# Nanobody substitutions against a CYTH domain protein

The nanobody covers a patch of beta strands and neighbouring loops on a CYTH domain-containing protein from Actinosynnema sp. ALI-1.44, a surface that mixes charged, polar and hydrophobic side chains. All structures and effects described here are computed predictions, not measurements.

Target: MGAPVRDKRPTRTVGVEYEYKWCVDTIDAAKDPHGFLSATVFDRHLGDVSDVVTVVQSTMYLDDERLALADAGHSLGCVVNTGALSSIAWIRLKQTILWTGRRDCLEIAERVPPEDIGRLVDAREVLPIDYARRTGMVSGRLAPVGVATQTRYKRTAVFTDSPAGMAYSVDVVEFRSPDDPATPLSRYSCLEIETNGSEHHALRQLDRLADDITDWLGTSQETATKGQLATWVTHPDHRS

Starting nanobody: EVQLVESGGGLVQAGGSLRLSCVASGINIGSDALAWYRQPPGNERDWVATIFKGKENYADSVKGRFTVSRDNAKNTLYLQMNSLEPEDTATYYCWDNFFDIWGQGTLVTVSS

The predicted pose of the binder on its target:
């Protein structure tokens, strides 16, 4: 009797994410993210809210020489985690499908060993990279263009009227150059809400919560991706 | 190493049943929002069921036939699938929403 052969296929995911984001730099969300995430605006829409979990991760964004991904509002990045999740690293493409307020984003991700990231940054066997090349999103050599290190204070919940789950977070981000990643160049904080649920009820509930958050914060939604912001720190002439 | 590992998939005739398991290691899933997703051959990933704080939610296409549950002592998420139909054929993935991590998937094939 032979032992089963171990499956060496990498973990890959493909799906659509639905999200809203607000810049909260002028609001002291980063000083008390637990309090911020406990605001009554969330209670009106959500049941069964989790405790806050803190996630620390770093993303090295990749792009071609034209910065075609950033210019189009897409991103490709190598995501690493610290602490309990330190064995998890991803190469992840986010392709913006539609952005009319809510960003509808195709995510293509492949889990990789964290130690292999340097070798894999332009590897055709990596699904997100292969997809970006086959669809013409990038041309030429891919190289690091920006780094974002972030602490995410994250909660999960269920909408009161939808079977799908959602997540929301305060993200405290430091943008850095790939050439000197130890030195933060700028800071950014945002509130994100998101769901992977495609049911009409789930999306309507996400949209209603977003309207109430916009009213609560007194500010319009962010129009730049984290990938764009990370790229523009060292390439400000690409910021439109 | 942090992992979610699905098992229990296989070939089954229409009308049959299967129970899928998702064992977590390296993290404690006890209070997390956990979900099952499935990806039919050649199609996009579809949500199947979520369990969070004892509340179970199901996609309309599986409601009444599938039951999601967890065993915190075993750090394991389950999906009981009854009255299987050919359109249930897919690779089934477990997902921890809190940490945004996925299992490798387990294939379920329902023959007519």
């Amino acid at each position: 009797m032979g032992a089963p052969v171990r499956d060496k296929r990498p973990t890959r995911t493909v799906g659509v994410e639905y999200e809203y984001k607000w810049c909260v730099d002028t609001i002291d969300a980063a000083k008390d993210p637990h309090g911020f995430l406990s605001a009554t605006v969330f209670d009106r829409h959500l049941g069964d809210v989790s405790d806050v979990v803190t996630v620390v991760q770093s993303t090295m964004y990749l792009d071609d020489e034209r910065l075609a991904l950033a210019d189009a509002g897409h991103s490709l990045g190598c995501v690493v985690n610290t602490g309990a999740l330190s064995s998890i690293a991803w190469i992840r493409l986010k392709q913006t499908i539609l952005w009319t307020g809510r960003r509808d984003c195709l995510e293509i991700a492949e889990r990789v060993p964290p130690e292999d990231i340097g070798r894999l940054v332009d590897a055709r066997e990596v699904l997100p990279i292969d997809y970006a090349r086959r669809t013409g999103m990038v041309s030429g050599r891919l190289a690091p263009v920006g780094v974002a290190t972030q602490t995410r204070y994250k909660r999960t919940a269920v909408f009161t009227d939808s079977p799908a789950g959602m997540a929301y977070s305060v993200d405290v981000v430091e943008f850095r150059s790939p050439d000197d990643p130890a030195t933060p160049l700028s800071r950014y904080s945002c509130l994100e809400i998101e769901t992977n649920g495609s049911e009409h009820h789930a999306l309507r509930q996400l949209d209603r919560l977003a309207d109430d958050i916009t009213d609560w914060l007194g500010t319009s939604q962010e129009t730049a991706t984290k990938g764009q912001l990370a790229t523009w720190v060292t390439h400000p002439d690409h910021r439109s | 190493e942090v992992q979610l590992v699905e098992s229990g998939g296989g070939l089954v005739q229409a009308g049959g049943s299967l129970r899928l398991s998702c064992v977590a290691s390296g993290i404690n899933i006890g209070s997390d929002a956990l979900a099952w997703y499935r990806q039919p051959p050649g199609n996009e990933r579809d949500w199947v069921a979520t369990i969070f704080k004892g509340k179970e939610n199901y996609a309309d296409s599986v409601k009444g036939r599938f039951t999601v549950s967890r065993d915190n002592a075993k750090n394991t998420l389950y999906l009981q699938m009854n009255s299987l139909e050919p359109e249930d054929t897919a690779t089934y993935y477990c997902w921890d929403n809190f940490f945004d991590i996925w299992g490798q998937g387990t294939l379920v094939t329902v023959s007519s």

Numbering is sequential along each chain, with no antibody scheme. Each mutant is made from the best design so far and compared with it. The starting nanobody has no reliably modelled position on the target.

## Asparagine 97 to arginine

Changing asparagine 97 to arginine in CDR3 is predicted to weaken binding. Neither version docks convincingly, so no contact explains the loss.

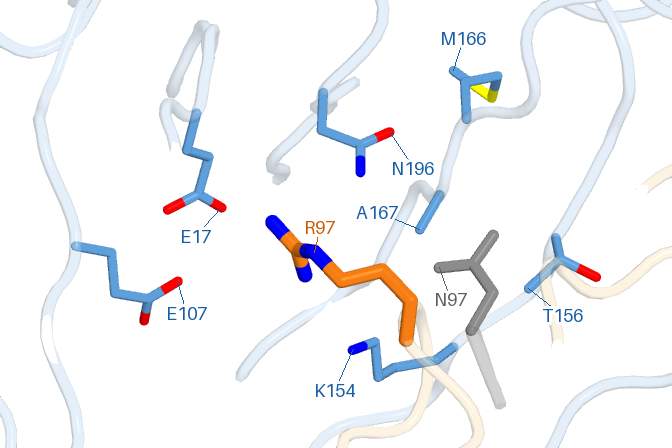
Asparagine 97 to arginine near target Lys154, Thr156 and Asn196, with the old side chain gray, the new one orange and target residues blue. The close-ups each come from a single predicted structure, whose polar contacts are dashed; the text follows the consensus of the predictions, so the two can differ.

## Phenylalanine 98 to tyrosine

With phenylalanine 98 to tyrosine, also in CDR3, predicted binding comes out weaker. The ring gains a hydroxyl, but the binder's placement stays uncertain.

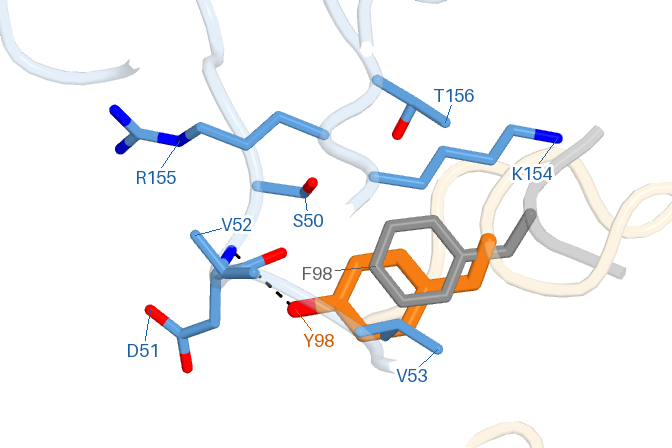
Phenylalanine 98 to tyrosine near target Ser50, Val53 and Thr156.

## Aspartate 100 to asparagine

The modelled effect of aspartate 100 to asparagine is reduced binding. CDR3 loses a negative charge, with no dependable pose to show why that matters.

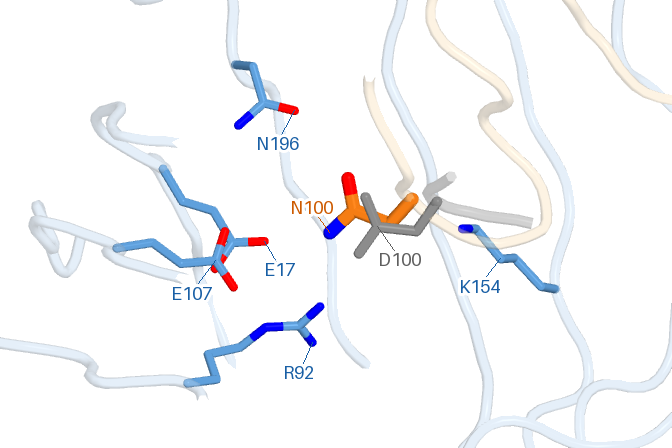
Aspartate 100 to asparagine near target Arg92 and Lys154.

## Lysine 53 to arginine

The lysine 53 to arginine mutant is dropped, with poorer predicted binding. This CDR2 position keeps its charge, and the complex remains ill defined.

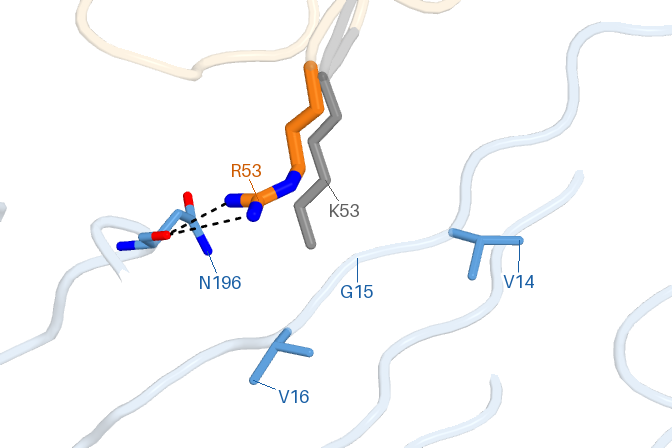
Lysine 53 to arginine near target Val14, Val16 and Asn196, with the old binder laid onto the new pose.

## Lysine 53 to tyrosine and phenylalanine 98 to threonine

Together, lysine 53 to tyrosine and phenylalanine 98 to threonine are expected to weaken binding. No trustworthy pose emerges, and their effects cannot be separated. The starting design remains the best so far.

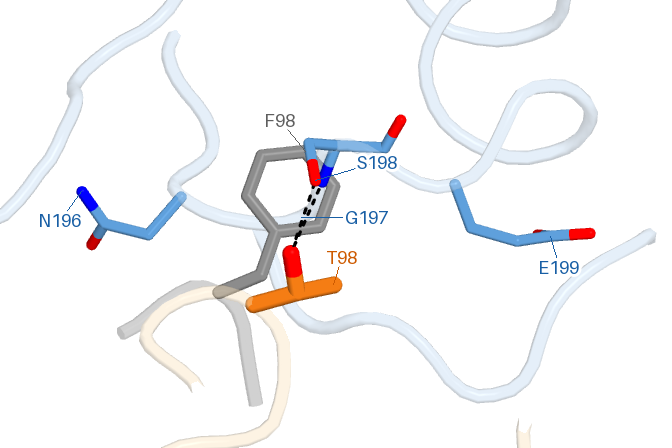
Phenylalanine 98 to threonine near target Asn196 and Glu199, with the old binder laid onto the new pose.

## Asparagine 57 to tyrosine

With asparagine 57 to tyrosine in CDR2, computed binding comes out stronger, and the substitution is kept. The nanobody now takes up a defined position. Tyr57 hydrogen bonds to target Asp48 and rests against target Val158 and Pro163. Tyrosine probably suits this spot because its ring covers nonpolar surface while its hydroxyl reaches a carboxylate.

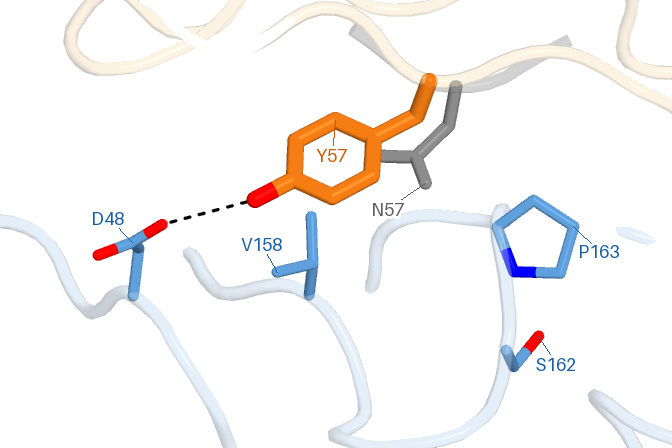
Asparagine 57 to tyrosine near target Asp48, Val158 and Pro163.

## Phenylalanine 52 to aspartate

The predicted effect of phenylalanine 52 to aspartate in CDR2 is a large loss of binding. Phe52 lies against target Asp48, Val49 and Ser50, whereas the mutant no longer docks reliably. Aspartate likely gives up that packing and brings a repelling charge close to target Asp48.

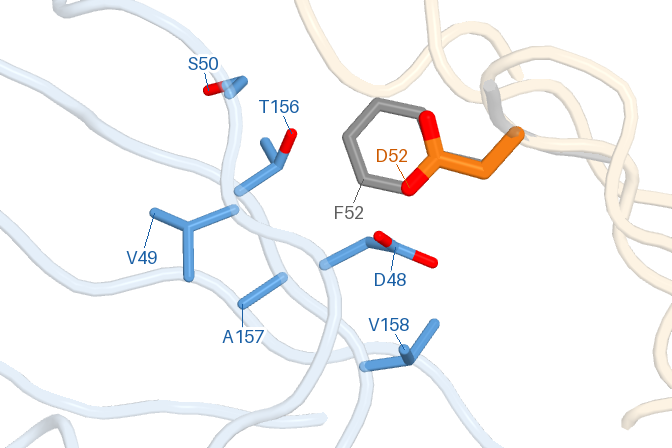
Phenylalanine 52 to aspartate near target Asp48, Val49 and Ser50, with the mutant laid onto the earlier design's pose.

## Tyrosine 57 to phenylalanine

The tyrosine 57 to phenylalanine mutant is discarded, as its predicted binding is far worse. Only the hydroxyl is removed, yet the defined pose disappears. This suggests that the hydrogen bond to target Asp48 helps anchor the binder.

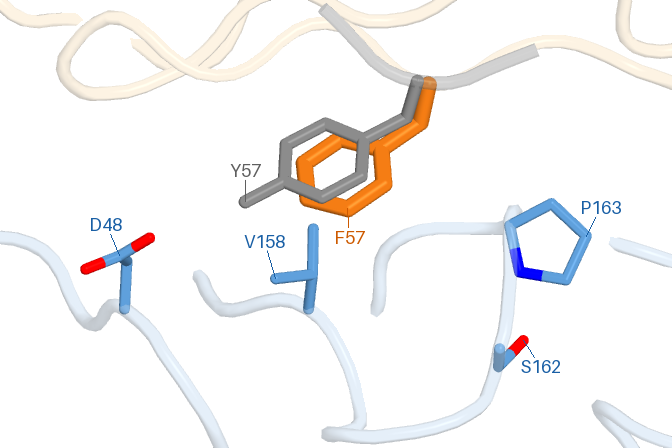
Tyrosine 57 to phenylalanine near target Asp48, Val158 and Pro163.

## Phenylalanine 98 to asparagine

Changing phenylalanine 98 to asparagine is predicted to strengthen binding, and it joins Tyr57 in the design. Phe98 packs against target Ser50 and Val53. Asn98 retains the Val53 contact, hydrogen bonds to target Thr156 and makes a backbone hydrogen bond with target Lys154. Binder Phe99 also reaches Val53, while framework Gln39 and Glu44 lose touch with target Val14 and Val16. A smaller, polar residue may let CDR3 settle against the strand.

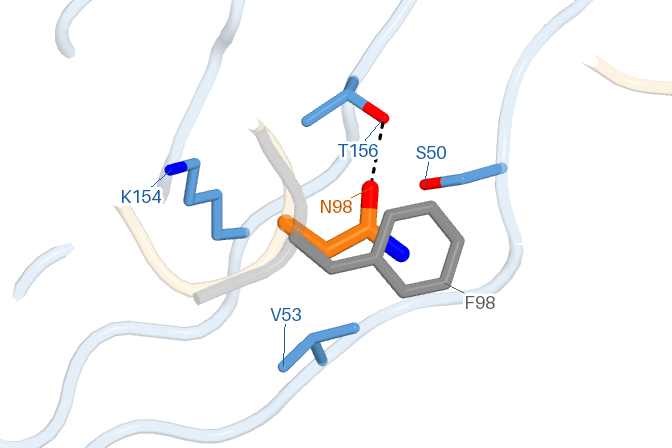
Phenylalanine 98 to asparagine near target Val53, Lys154 and Thr156.

## Tyrosine 57 to tryptophan

With tyrosine 57 to tryptophan, modelled binding comes out much weaker, so Tyr57 stays. Trp57 still meets target Val158 but loses target Pro163 and the bond to Asp48, and binder Phe99 leaves target Val53. Like phenylalanine, tryptophan lacks the hydroxyl, and extra ring area apparently cannot compensate.

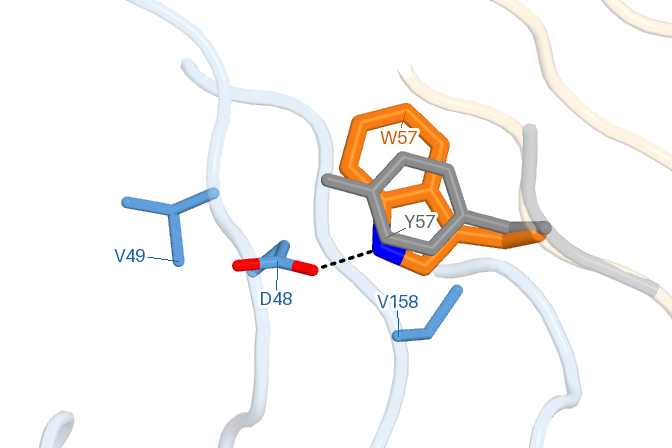
Tyrosine 57 to tryptophan near target Asp48, Val49 and Val158, with the old binder laid onto the new pose.

## Phenylalanine 52 to leucine and asparagine 97 to arginine

The joint effect of phenylalanine 52 to leucine and asparagine 97 to arginine is improved predicted binding, and both are carried forward. Leu52 preserves the packing on target Asp48, Val49 and Ser50 and adds Ala157. Arg97 keeps asparagine's backbone bond with target Lys154 and its contact with Thr156, then extends to Met166 and Ala167 and hydrogen bonds to Asn196.

Nearby, binder Ala33 meets target Thr156. Binder Lys53 trades a bond to the target Val49 backbone for packing on Ser50 and a salt bridge with Asp51. Neither substitution can be credited alone. Arg97 scored poorly in the starting design, so its effect may depend on the surrounding residues.

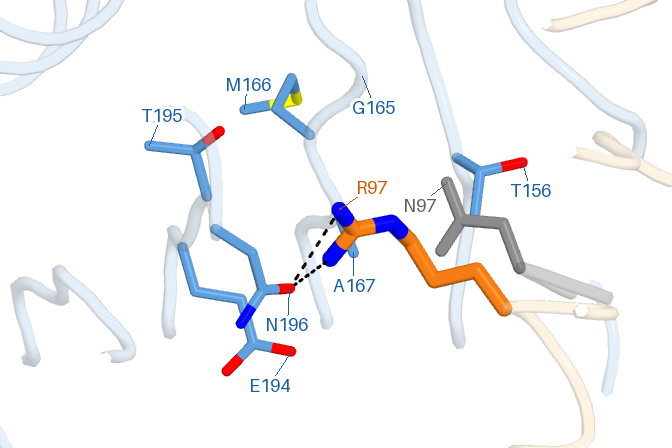
Asparagine 97 to arginine near target Thr156, Met166, Ala167 and Asn196.

## Serine 31 to lysine

The serine 31 to lysine mutant is kept, with better predicted binding. In CDR1, Ser31 only grazes target Asp51, and Lys31 has no consistent partner, so direct contacts do not explain the gain. Longer-range attraction to Asp51 is one possibility. Elsewhere, binder Glu1 forms a salt bridge with target Arg111, binder Lys53 meets target Val49, and binder Arg97 exchanges target Ala167 and Asn196 for Gly165.

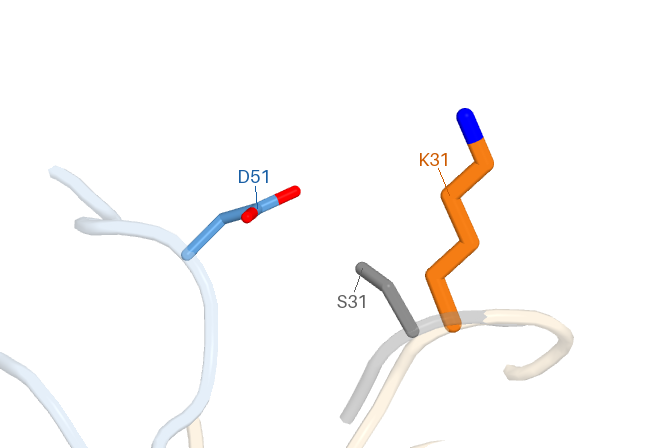
Serine 31 to lysine near target Asp51.

## Aspartate 100 to serine

Changing aspartate 100 to serine is expected to weaken binding, so Asp100 stays. Its salt bridge with target Arg92 gives way to a hydrogen bond with target Lys154, and binder Ala33, Lys53 and Gln104 each lose a contact. Both neutral replacements tried here do worse, suggesting that this basic patch prefers a negative charge.

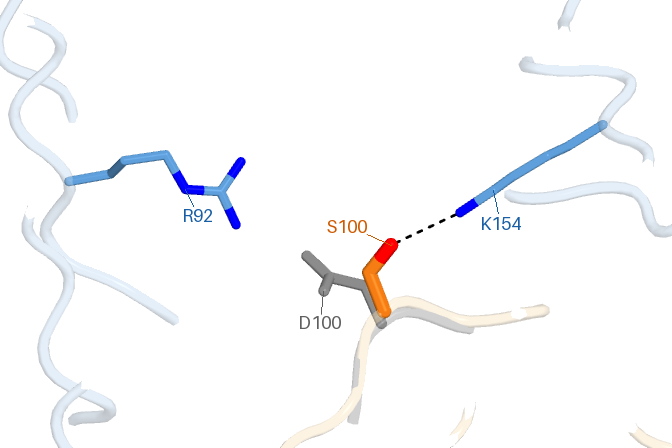
Aspartate 100 to serine near target Arg92 and Lys154.

## Arginine 97 to glutamine

With arginine 97 to glutamine, predicted binding is about equal to that of the best design so far, which retains Arg97. Gln97 keeps the backbone bond with target Lys154 and the packing on Thr156, replacing the Gly165 contact with a hydrogen bond to the Met166 backbone. Binder Gln104 loses its bond with target Arg9. A positive charge at 97 therefore seems dispensable.

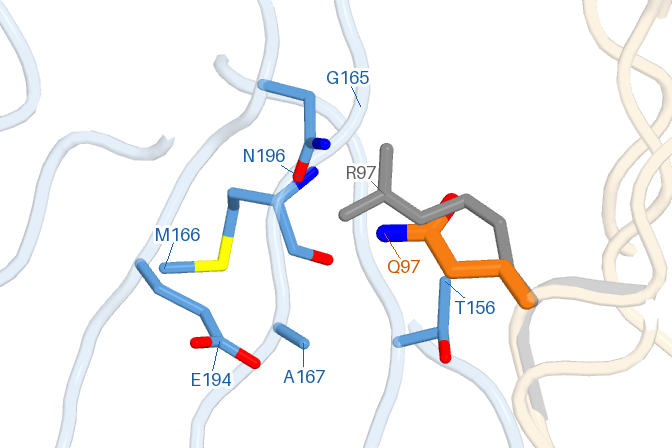
Arginine 97 to glutamine near target Thr156, Gly165 and Met166.

## Asparagine 98 to valine

The computed effect of asparagine 98 to valine is reduced binding, and Asn98 stays. Val98 still touches target Val53 and makes a backbone bond with Lys154, but the hydrogen bond to Thr156 is gone. Binder Arg97 regains target Asn196, while binder Glu1 loses target Ser87 and Arg111, and binder Ala33 loses Thr156. Being smaller than phenylalanine is apparently not enough, and asparagine's amide probably matters.

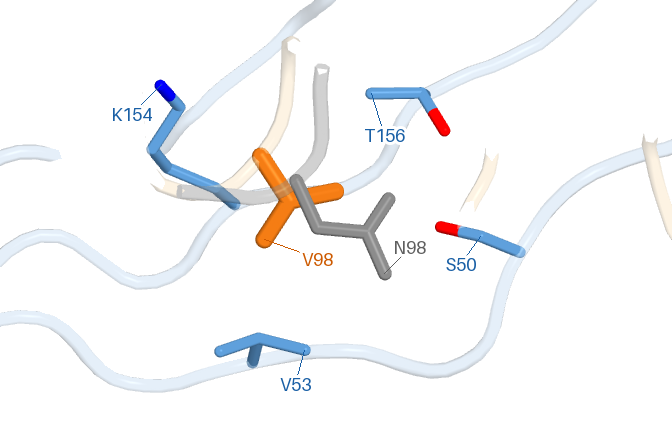
Asparagine 98 to valine near target Val53, Lys154 and Thr156.

## Alanine 33 to glutamine

The alanine 33 to glutamine mutant is kept, with stronger predicted binding. In CDR1, Ala33 merely rests against target Thr156. Gln33 keeps that packing and hydrogen bonds to both Thr156 and the target Ala157 backbone, so its longer reach probably satisfies polar groups that alanine cannot.

Binder Val2, Lys31 and Tyr37 gain contacts with target Leu85, Asp51 and Asn196, respectively. The improvement comes despite lost salt bridges from binder Glu1 to target Arg111 and binder Lys55 to target Asp48, and lost packing of binder Lys53 on target Val49.

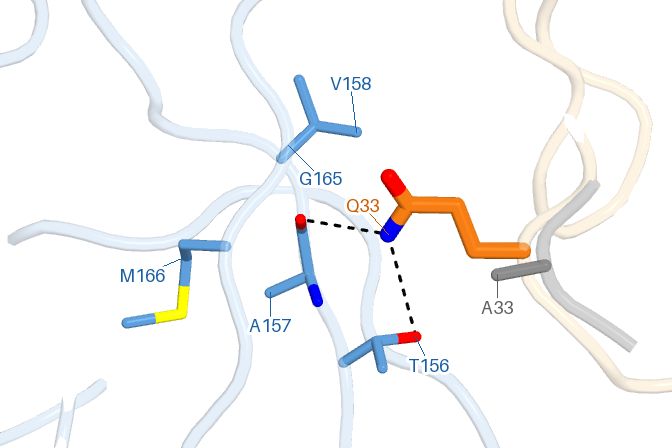
Alanine 33 to glutamine near target Thr156, Ala157 and Val158.

## The resulting design

The best design overall carries Lys31, Gln33, Leu52, Tyr57, Arg97 and Asn98. Its interface is confidently modelled, and its predicted binding is far better than at the start.

Final nanobody: EVQLVESGGGLVQAGGSLRLSCVASGINIGKDQLAWYRQPPGNERDWVATILKGKEYYADSVKGRFTVSRDNAKNTLYLQMNSLEPEDTATYYCWDRNFDIWGQGTLVTVSS

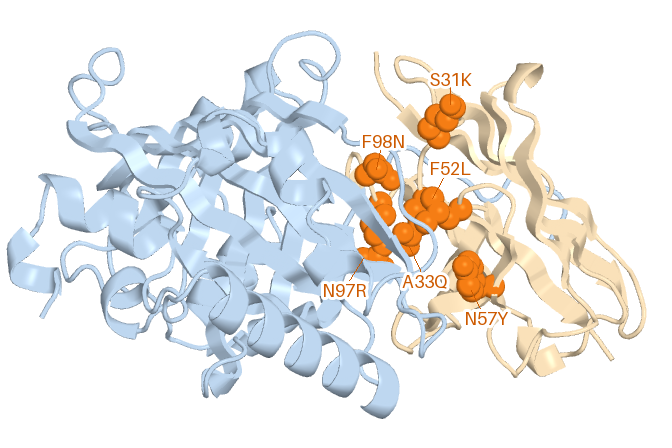
The final complex, with the target pale blue, the binder pale orange and side chains that differ from the start as orange spheres.

## What this target wants

The predictions favor a CDR2 anchor with tyrosine at binder position 57, bridging target Asp48, Val158 and Pro163, and a hydrophobic residue at 52 against the Asp48 to Ser50 loop. Around target Thr156 they favor hydrogen-bonding amides, glutamine at 33 and asparagine at 98, with either arginine or glutamine at 97. They also favor aspartate at 100 facing target Arg92 and, for less clear reasons, lysine at 31 near target Asp51.

Binder Val2, Phe99 and Ile101 add hydrophobic packing over target Val53, Val55, Leu85 and Ile88, though these positions are untested. Once the binder is docked, the predictions argue most strongly against aspartate at 52 and rings without the hydroxyl at 57, and also against a nonpolar residue at 98 or loss of the charge at 100.